Designing a nanobody against YbcN

The target is the DNA base-flipping protein YbcN from Gammaproteobacteria.

Target sequence: FRMVLKPWREKRSLSQNALSHMWYSEISEYLISRGKTFATPAWVKDALKHTYLGYETKDLVDVVTGDITTIQSLRHTSDLDTGEMYVFLCKVEAWAMNIGCHLTIPQSSEFQQLRDKQEA

Starting nanobody, numbered sequentially along the chain rather than by an antibody scheme: EVQLVESGGGVVQPGGSLRLSCAASGFTDDDDIMYWYRQAAGIERELIASITDDGTTDYADSVKGRFTISRDNSENTMYLQMNSLRAEDTGLYYCVKLLIYPRREPYLDFVWGQGTLVTVSS

Computed backbone of the complex, before any changes:
């Protein structure tokens, strides 16, 4: 694998989205090691989004009959601004800590940079 | 909704034994992991033991060889047998259940019990 990097003056930064996917994999490995073989990273992502991001309710109206069908749609992380994503990741981190699942937080990640600003 | 109730805490002399119980009520499934935590005054909670629904266990080094976690799935009850108790084992002991729902609407969260107090003093 050859990676094309930006000029050396710029540090590589792990976005919050990229970090979340790394965490889903780490949590998946934790759960699978404990016999939960259904817990793929994709499953973990959906489960944590369901738990900590939730659903939004939408009403679909039939324009001919006027009938209303209510559906629930899981919120997308792509719809979150930087601050909302940070709060979500804090919840995921806290969840993992409570079960002894140690998540990796690279020092150069956007998540860590945002945390450092919050504490400054 | 799942509720956890711990029992069995009390006052015991060093070297003594206690057995804690955690009864789970409400909807339960066969895909869970259960834990014991403890918290001494002014200290962060410490994960001390875990047990899967198939009986696989893990322990913190501080309690290995002295504590034994077990569960009775037919009674939805988890236990912690604590032997050779020391003063540093004093604290509030919590039962925790990781809620895992693998099907159409996957769910990952956890429930804490209220805790049961263990005091080891002469």
């Amino acid at each position: 694998f050859r990676m094309v990097l930006k000029p050396w003056r710029e540090k590589r930064s792990l976005s919050q989205n990229a970090l979340s996917h790394m965490w889903y994999s780490e949590i998946s490995e934790y759960l699978i090691s404990r016999g939960k073989t259904f817990a793929t990273p994709a499953w973990v992502k959906d489960a944590l989004k369901h738990t900590y991001l939730g659903y939004e309710t939408k009403d679909l109206v039939d324009v001919v009959t006027g009938d209303i069908t209510t559906i629930q749609s899981l919120r997308h992380t792509s719809d979150l601004d930087t601050g909302e994503m940070y709060v979500f990741l804090c919840k995921v981190e806290a969840w993992a800590m409570n079960i002894g699942c140690h998540l990796t937080i690279p020092q150069s990640s956007e998540f860590q940079q945002l945390r450092d600003k919050q504490e400054a | 909704e799942v509720q956890l109730v711990e029992s069995g805490g009390g006052v015991v002399q060093p070297g003594g034994s206690l057995r804690l119980s955690c009864a789970a009520s409400g909807f339960t499934d066969d895909d869970d992991i259960m834990y014991w935590y403890r918290q001494a005054a002014g200290i962060e909670r410490e994960l001390i033991a875990s047990i899967t629904d198939d009986g696989t266990t893990d322990y913190a080094d501080s309690v290995k060889g002295r504590f034994t976690i077990s569960r009775d799935n037919s009674e939805n009850t988890m236990y912690l047998q604590m032997n050779s108790l020391r003063a540093e084992d004093t604290g509030l002991y919590y039962c925790v259940k990781l809620l895992i729902y693998p099907r159409r609407e996957p769910y990952l969260d956890f429930v804490w019990g209220q805790g049961t107090l263990v005091t080891v003093s002469s």

Every structure and binding outcome here comes from a computational model, and none has been measured in the laboratory.

What happens if the binder changes from F to L at position 110? In the starting design, our first template, F110 sits in the CDR3 loop and rests against W95 and N98 on a target helix.

Prediction: The modelled interface improves, and this variant becomes the template. L110 keeps the target's N98 and trades W95 for I99. Elsewhere, binder D31 gains a salt bridge to target K36, while binder L108 and D109 lose their packing against target L31 and T51, respectively. The smaller hydrophobic side chain may fit more easily here, though the shifts elsewhere could also contribute.

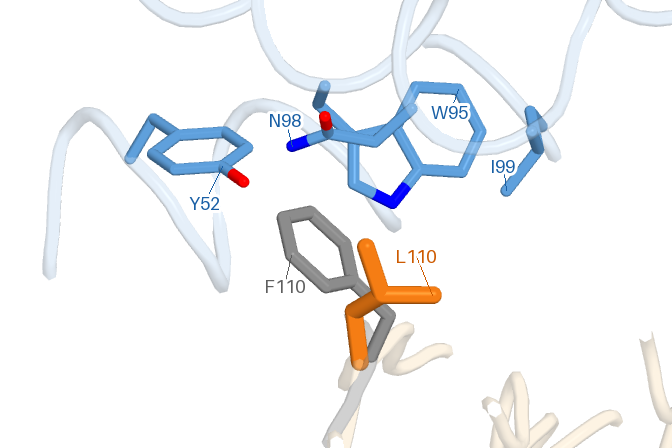
F to L at binder position 110, with the old side chain in gray, the new one in orange, and target Y52, W95, N98 and I99 in blue. The close-ups each come from a single predicted structure, whose polar contacts are dashed; the text counts only contacts that most of the models share.

Does the branching of a side chain matter, as in L to I at position 98? The binder's L98, in CDR3, lies against the target's hydrophobic W95 and I99.

Prediction: The variant underperforms the template in silico, so L98 stays. I98 reaches target I99 but not W95. Binder L108 and D109 recover their earlier packing, but a salt bridge from binder D58 to target R34 disappears. Isoleucine has the same atoms as leucine yet branches closer to the backbone, which suggests that shape matters here as well as hydrophobicity.

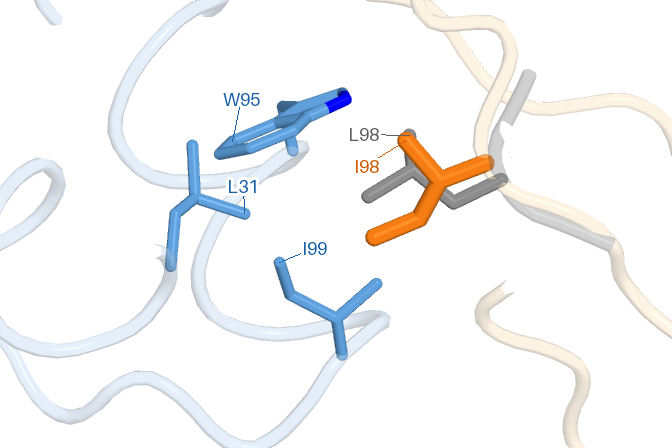
L to I at binder position 98, beside target L31, W95 and I99.

What about L to P at position 98, replacing the same leucine next to the target's W95 and I99?

Prediction: Modelled affinity falls steeply, and the template is kept. The variant has no reliable bound arrangement from which to read contacts. Proline restricts the backbone and lacks an amide hydrogen, so it may distort the base of CDR3 while also removing leucine's reach.

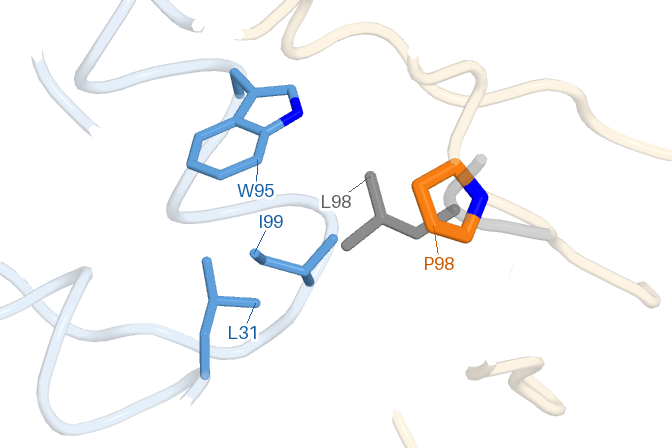
L to P at binder position 98, with the variant overlaid on the template's pose near target L31, W95 and I99.

Moving to CDR1, how does Y to W at position 35 fare? The binder's Y35 makes a hydrogen bond to target Y30 and leans on target I99.

Prediction: This change is expected to hurt and is not carried forward. The model cannot place the variant with confidence. Tryptophan is still aromatic, but it is wider and lacks the hydroxyl, so it probably cannot reproduce tyrosine's pairing of a snug ring with a well-aimed hydrogen bond.

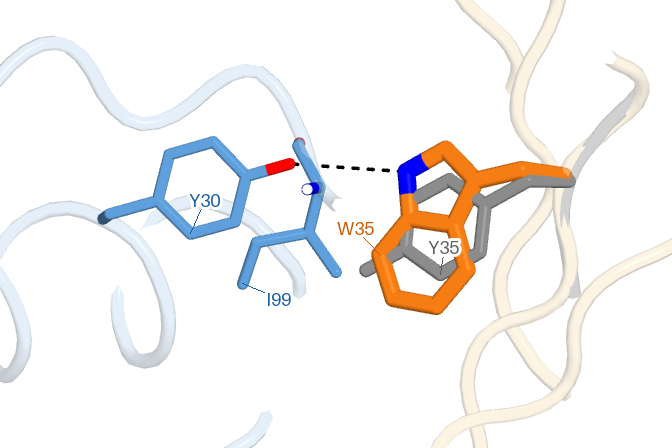
Y to W at binder position 35, with target Y30 and I99.

What follows from P to Y at position 106? This CDR3 proline nestles against the target's helical W43, D46 and A47, and its backbone forms a hydrogen bond with target H50.

Prediction: The modelled interface deteriorates, so proline remains. Y106 retains only the contact with target W43, and the backbone hydrogen bond is gone. The compact proline ring probably holds the loop close to the helix in a way that tyrosine does not.

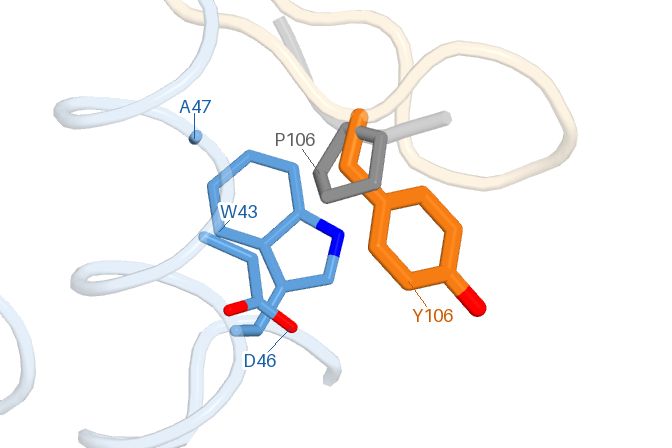
P to Y at binder position 106, facing target W43, D46 and A47.

How does the design respond to Y to L at position 35? An aliphatic side chain replaces the binder tyrosine that hydrogen-bonds to target Y30 and touches target I99.

Prediction: It underperforms by a wide margin in silico, and the template stands. No trustworthy pose emerges. Leucine's side chain cannot form a hydrogen bond, and hydrophobicity alone appears insufficient at this position.

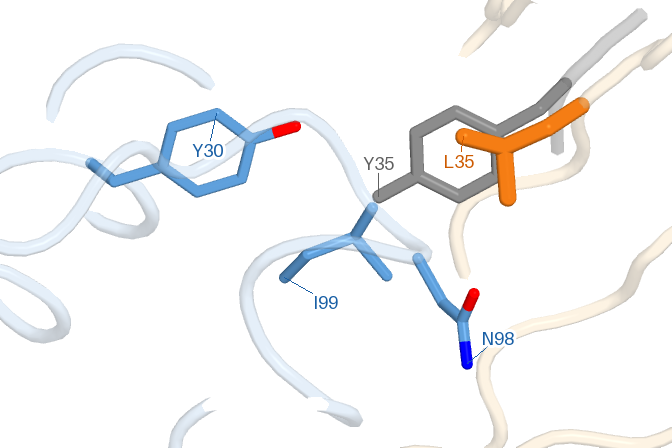
Y to L at binder position 35, near target Y30, N98 and I99.

What is the effect of P to S at position 102? In the template, this CDR3 proline contacts target F38 and makes a backbone hydrogen bond to target W43.

Prediction: Computed affinity is about level, and the template keeps P102. S102 lies against both F38 and W43 of the target without that backbone bond, while binder E105 gains a hydrogen bond to target Y55. The gains and the loss may offset each other, and the proline ring itself seems dispensable here.

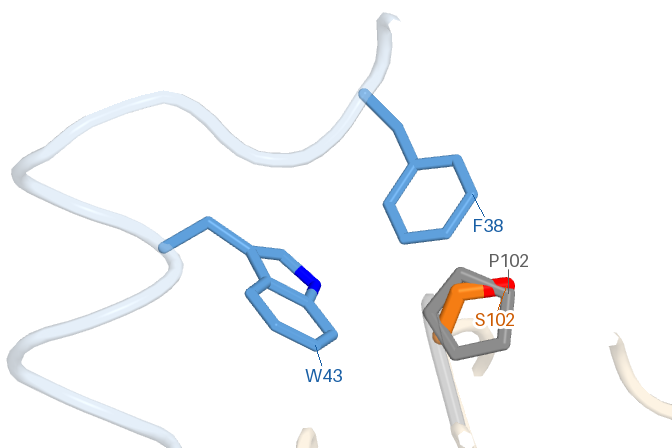
P to S at binder position 102, alongside target F38 and W43.

Suppose the step is Y to T at position 35. How does a small residue with a hydroxyl compare with the binder tyrosine that spans target Y30 and I99?

Prediction: The change is expected to hurt badly and is set aside. The model finds no dependable placement for this binder. Threonine carries its hydroxyl close to the backbone, probably too far from target Y30, and has no ring to lay against target I99.

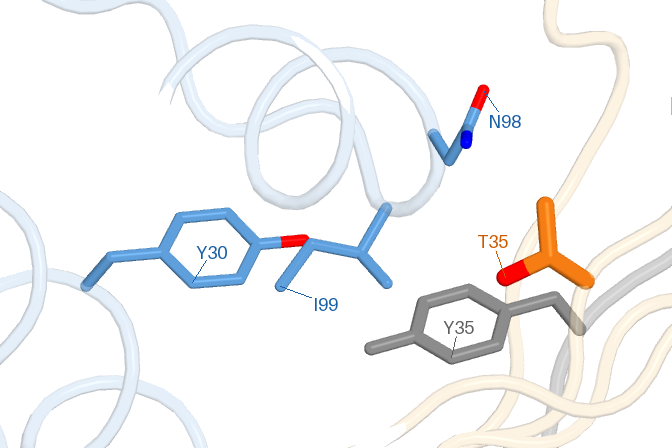
Y to T at binder position 35, shown with target Y30, N98 and I99.

Does exchanging one positive residue for another make a difference, with R to K at position 103? The binder's R103 is in CDR3 and has no consistent contact with the target.

Prediction: The two designs perform about equally in silico, so R103 is retained. K103 likewise finds no lasting partner. A change that preserves charge at a position outside the contact surface plausibly leaves the interface undisturbed.

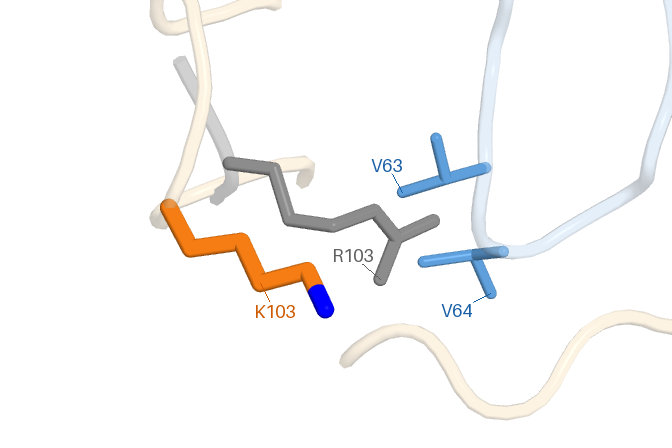
R to K at binder position 103, with target V63 and V64 in view.

What does one extra methylene group do in D to E at position 32? The binder's D32, in CDR1, has a backbone hydrogen bond with K36 in a target loop.

Prediction: Modelled affinity falls, and D32 stays. E32 only grazes target K36, and the hydrogen bond is lost. Since the charge is the same, the shorter aspartate may be better at supporting the local loop shape. A side chain can matter even when the contact runs through the backbone.

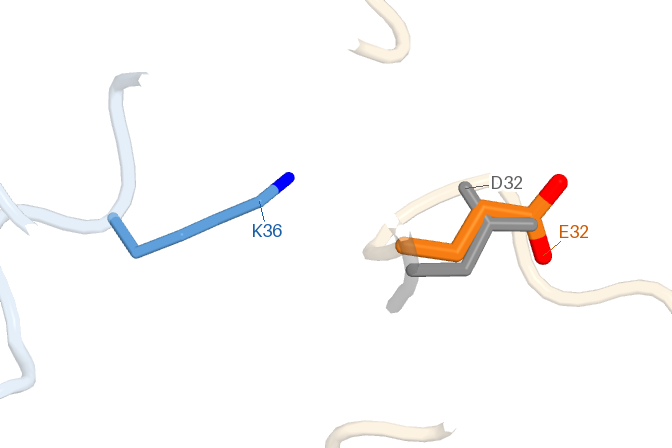
D to E at binder position 32, next to target K36.

And Y to A at position 35? This leaves a methyl group where the binder's tyrosine meets target Y30 and I99.

Prediction: The modelled interface deteriorates severely, leaving the template as it is. The bound arrangement is too uncertain to interpret. Together with tryptophan, leucine and threonine, alanine suggests that this site depends on tyrosine's particular combination of ring, length and hydroxyl. Tryptophan, the only aromatic replacement, costs the least.

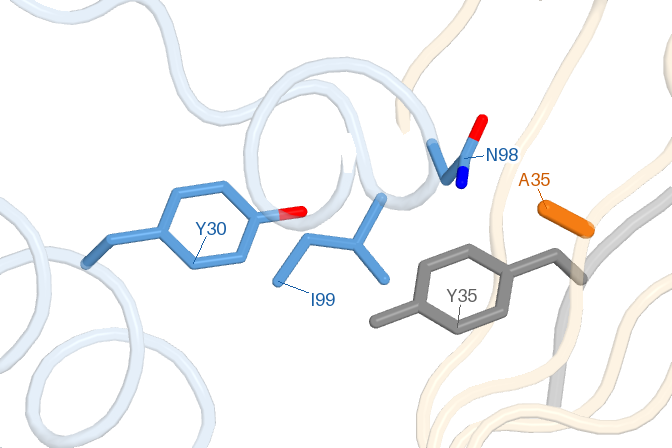
Y to A at binder position 35, beside target Y30, N98 and I99.

How does P to L at position 106 compare with the template? The binder's proline sits against target W43, D46 and A47, with its backbone bonded to target H50.

Prediction: Computed affinity falls sharply, and the change is dropped. The model settles on no convincing pose. With both leucine and tyrosine doing worse, the likely requirement is proline's compact shape and backbone constraint, which added hydrophobic bulk does not replace.

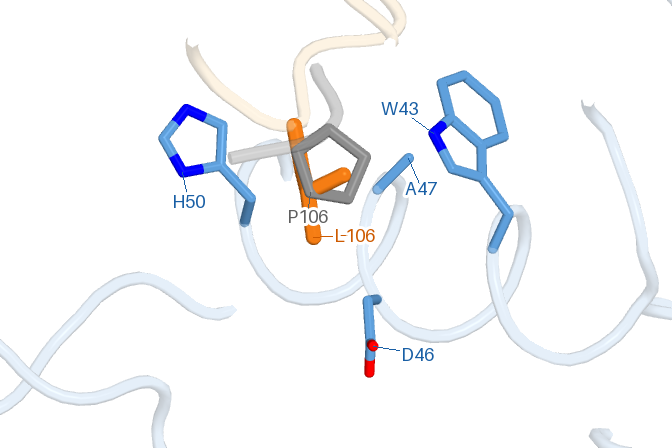
P to L at binder position 106, with target W43, D46, A47 and H50.

What comes of L to F at position 108? This CDR3 leucine sits among the target's W43, A47, L48 and W95 and makes a backbone hydrogen bond to target T51.

Prediction: The variant outperforms the template in silico and takes its place, carrying both L110 and F108. Phenylalanine preserves all of those contacts and also reaches target L31. This hydrophobic pocket appears to have spare room that the larger ring fills without displacing the backbone.

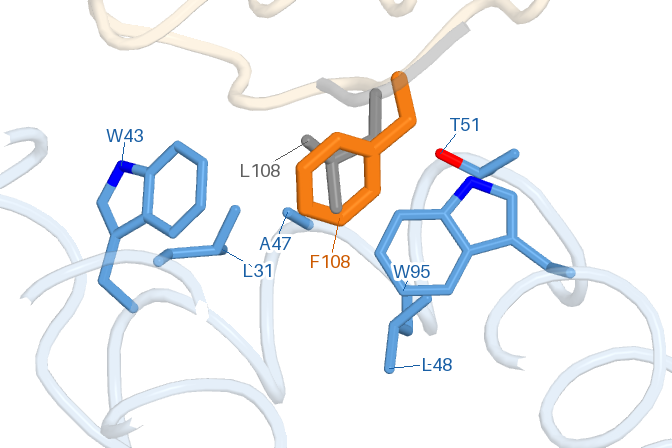
L to F at binder position 108, among target L31, W43, A47, L48, T51 and W95.

One residue earlier in CDR3, what does Y to R at position 107 do? In the current template, the binder's Y107 rests on target H50.

Prediction: Modelled affinity rises substantially, and R107 joins the template. Yet the arginine only brushes target A47, H50 and T51, and the one gain elsewhere is packing between binder D31 and target K36. These contacts do not explain so large an effect, and they show no new salt bridge for the arginine.

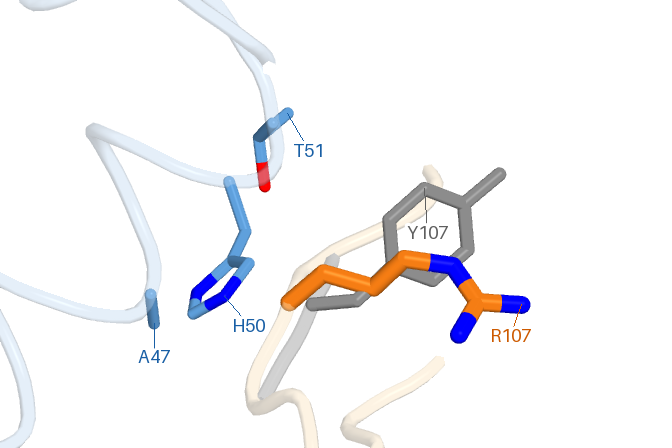
Y to R at binder position 107, near target A47, H50 and T51.

What should we expect from Y to P at position 101? The binder's Y101, also in CDR3, makes only glancing contact with target W43.

Prediction: The change is expected to hurt greatly, so Y101 stays. P101 has no persistent target contact. Binder P102 loses its backbone hydrogen bond to target W43, and binder E105 loses the packing against target H50 and the hydrogen bond to target Y55 that it has in this template. Proline probably reshapes the loop, pulling its neighbours out of position.

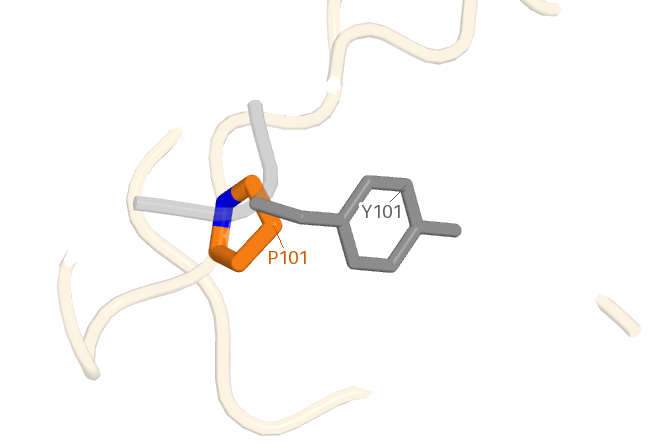
Y to P at binder position 101, with no target residue near enough to be drawn.

How does a larger hydrophobic residue behave in L to W at position 98? The binder's leucine still contacts target W95 and I99.

Prediction: The modelled interface deteriorates markedly, and leucine is retained. W98 keeps both partners and adds target L31, while binder L47 picks up target I99. However, binder F108 loses target L31, binder Y37 loses a hydrogen bond to the backbone of target M97, and binder D31 no longer packs against target K36. The bulky ring seems to win its contact by crowding out others.

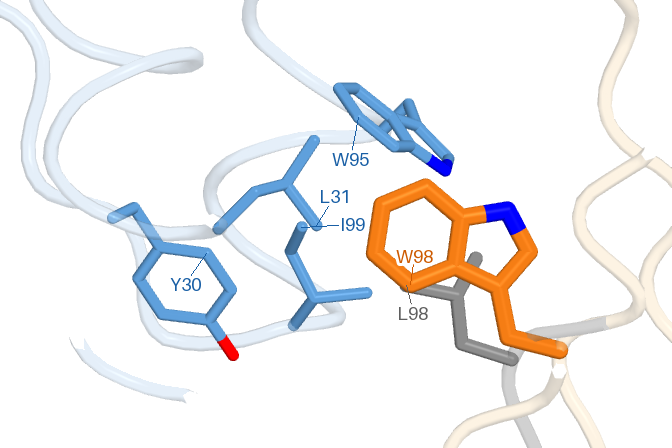
L to W at binder position 98, among target Y30, L31, W95 and I99.

With R107 and F108 now in the binder, how does P to L at position 106 play out? Here the proline touches target W43, D46, A47 and H50, and keeps its backbone hydrogen bond to H50.

Prediction: The variant again underperforms heavily in silico, and the template is unchanged. L106 holds the backbone bond but packs only against target W43. Binder E105 gains a backbone hydrogen bond to target H50, and binder R107 settles against that histidine, but E105 loses its own packing there and its bond to target Y55. Proline's close fit to the helix appears to matter with either set of neighbours.

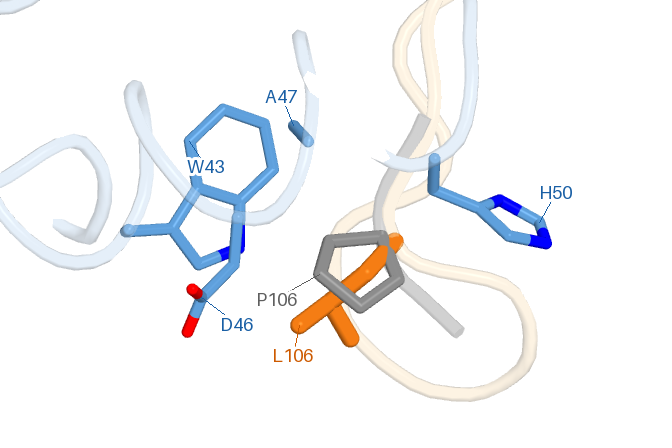
P to L at binder position 106 in the updated template, facing target W43, D46, A47 and H50.

The best design overall combines F to L at position 110, L to F at position 108 and Y to R at position 107. It far outperforms the starting nanobody in silico, and its interface is modelled with confidence.

Final sequence: EVQLVESGGGVVQPGGSLRLSCAASGFTDDDDIMYWYRQAAGIERELIASITDDGTTDYADSVKGRFTISRDNSENTMYLQMNSLRAEDTGLYYCVKLLIYPRREPRFDLVWGQGTLVTVSS

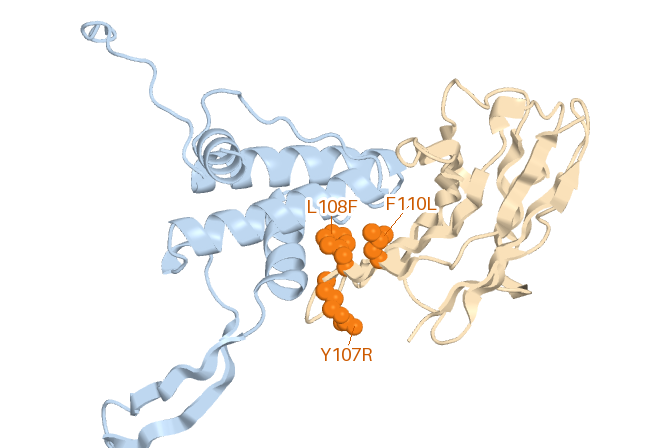
The whole final complex, with the target in pale blue, the binder in pale orange and the side chains that differ from the start as orange spheres.

So what does YbcN want from a binder? The predictions favor a CDR3 that fits hydrophobic side chains of suitable size against the target's helices. Binder F108 fills the pocket of target L31, W43, A47, L48 and W95, binder L98 covers target W95 and I99, and binder P106 lies along target W43, D46, A47 and H50. Leucine is preferred to phenylalanine at binder position 110, beside target N98. Arginine is strongly preferred to tyrosine at binder position 107, for reasons the contacts leave open.

Around that core, the predictions favor tyrosine at binder position 35, bonded to target Y30, and aspartate at binder position 32, beside target K36. The final model also pairs binder D31 and D53 with target K36, and binder D58 with target R34. Binder Y37 bonds to the backbone of target M97 and N98, and binder I100 contacts target K36, F38 and W43. No step tests those five binder residues directly.

The binder tolerates serine at 102 and lysine at 103, with no predicted gain. The predictions argue against replacing its Y35 or P106, lengthening D32, putting isoleucine or tryptophan at 98, or introducing proline at 98 or 101. They favor added bulk where a pocket appears to have room for it and the neighbouring contacts stay intact.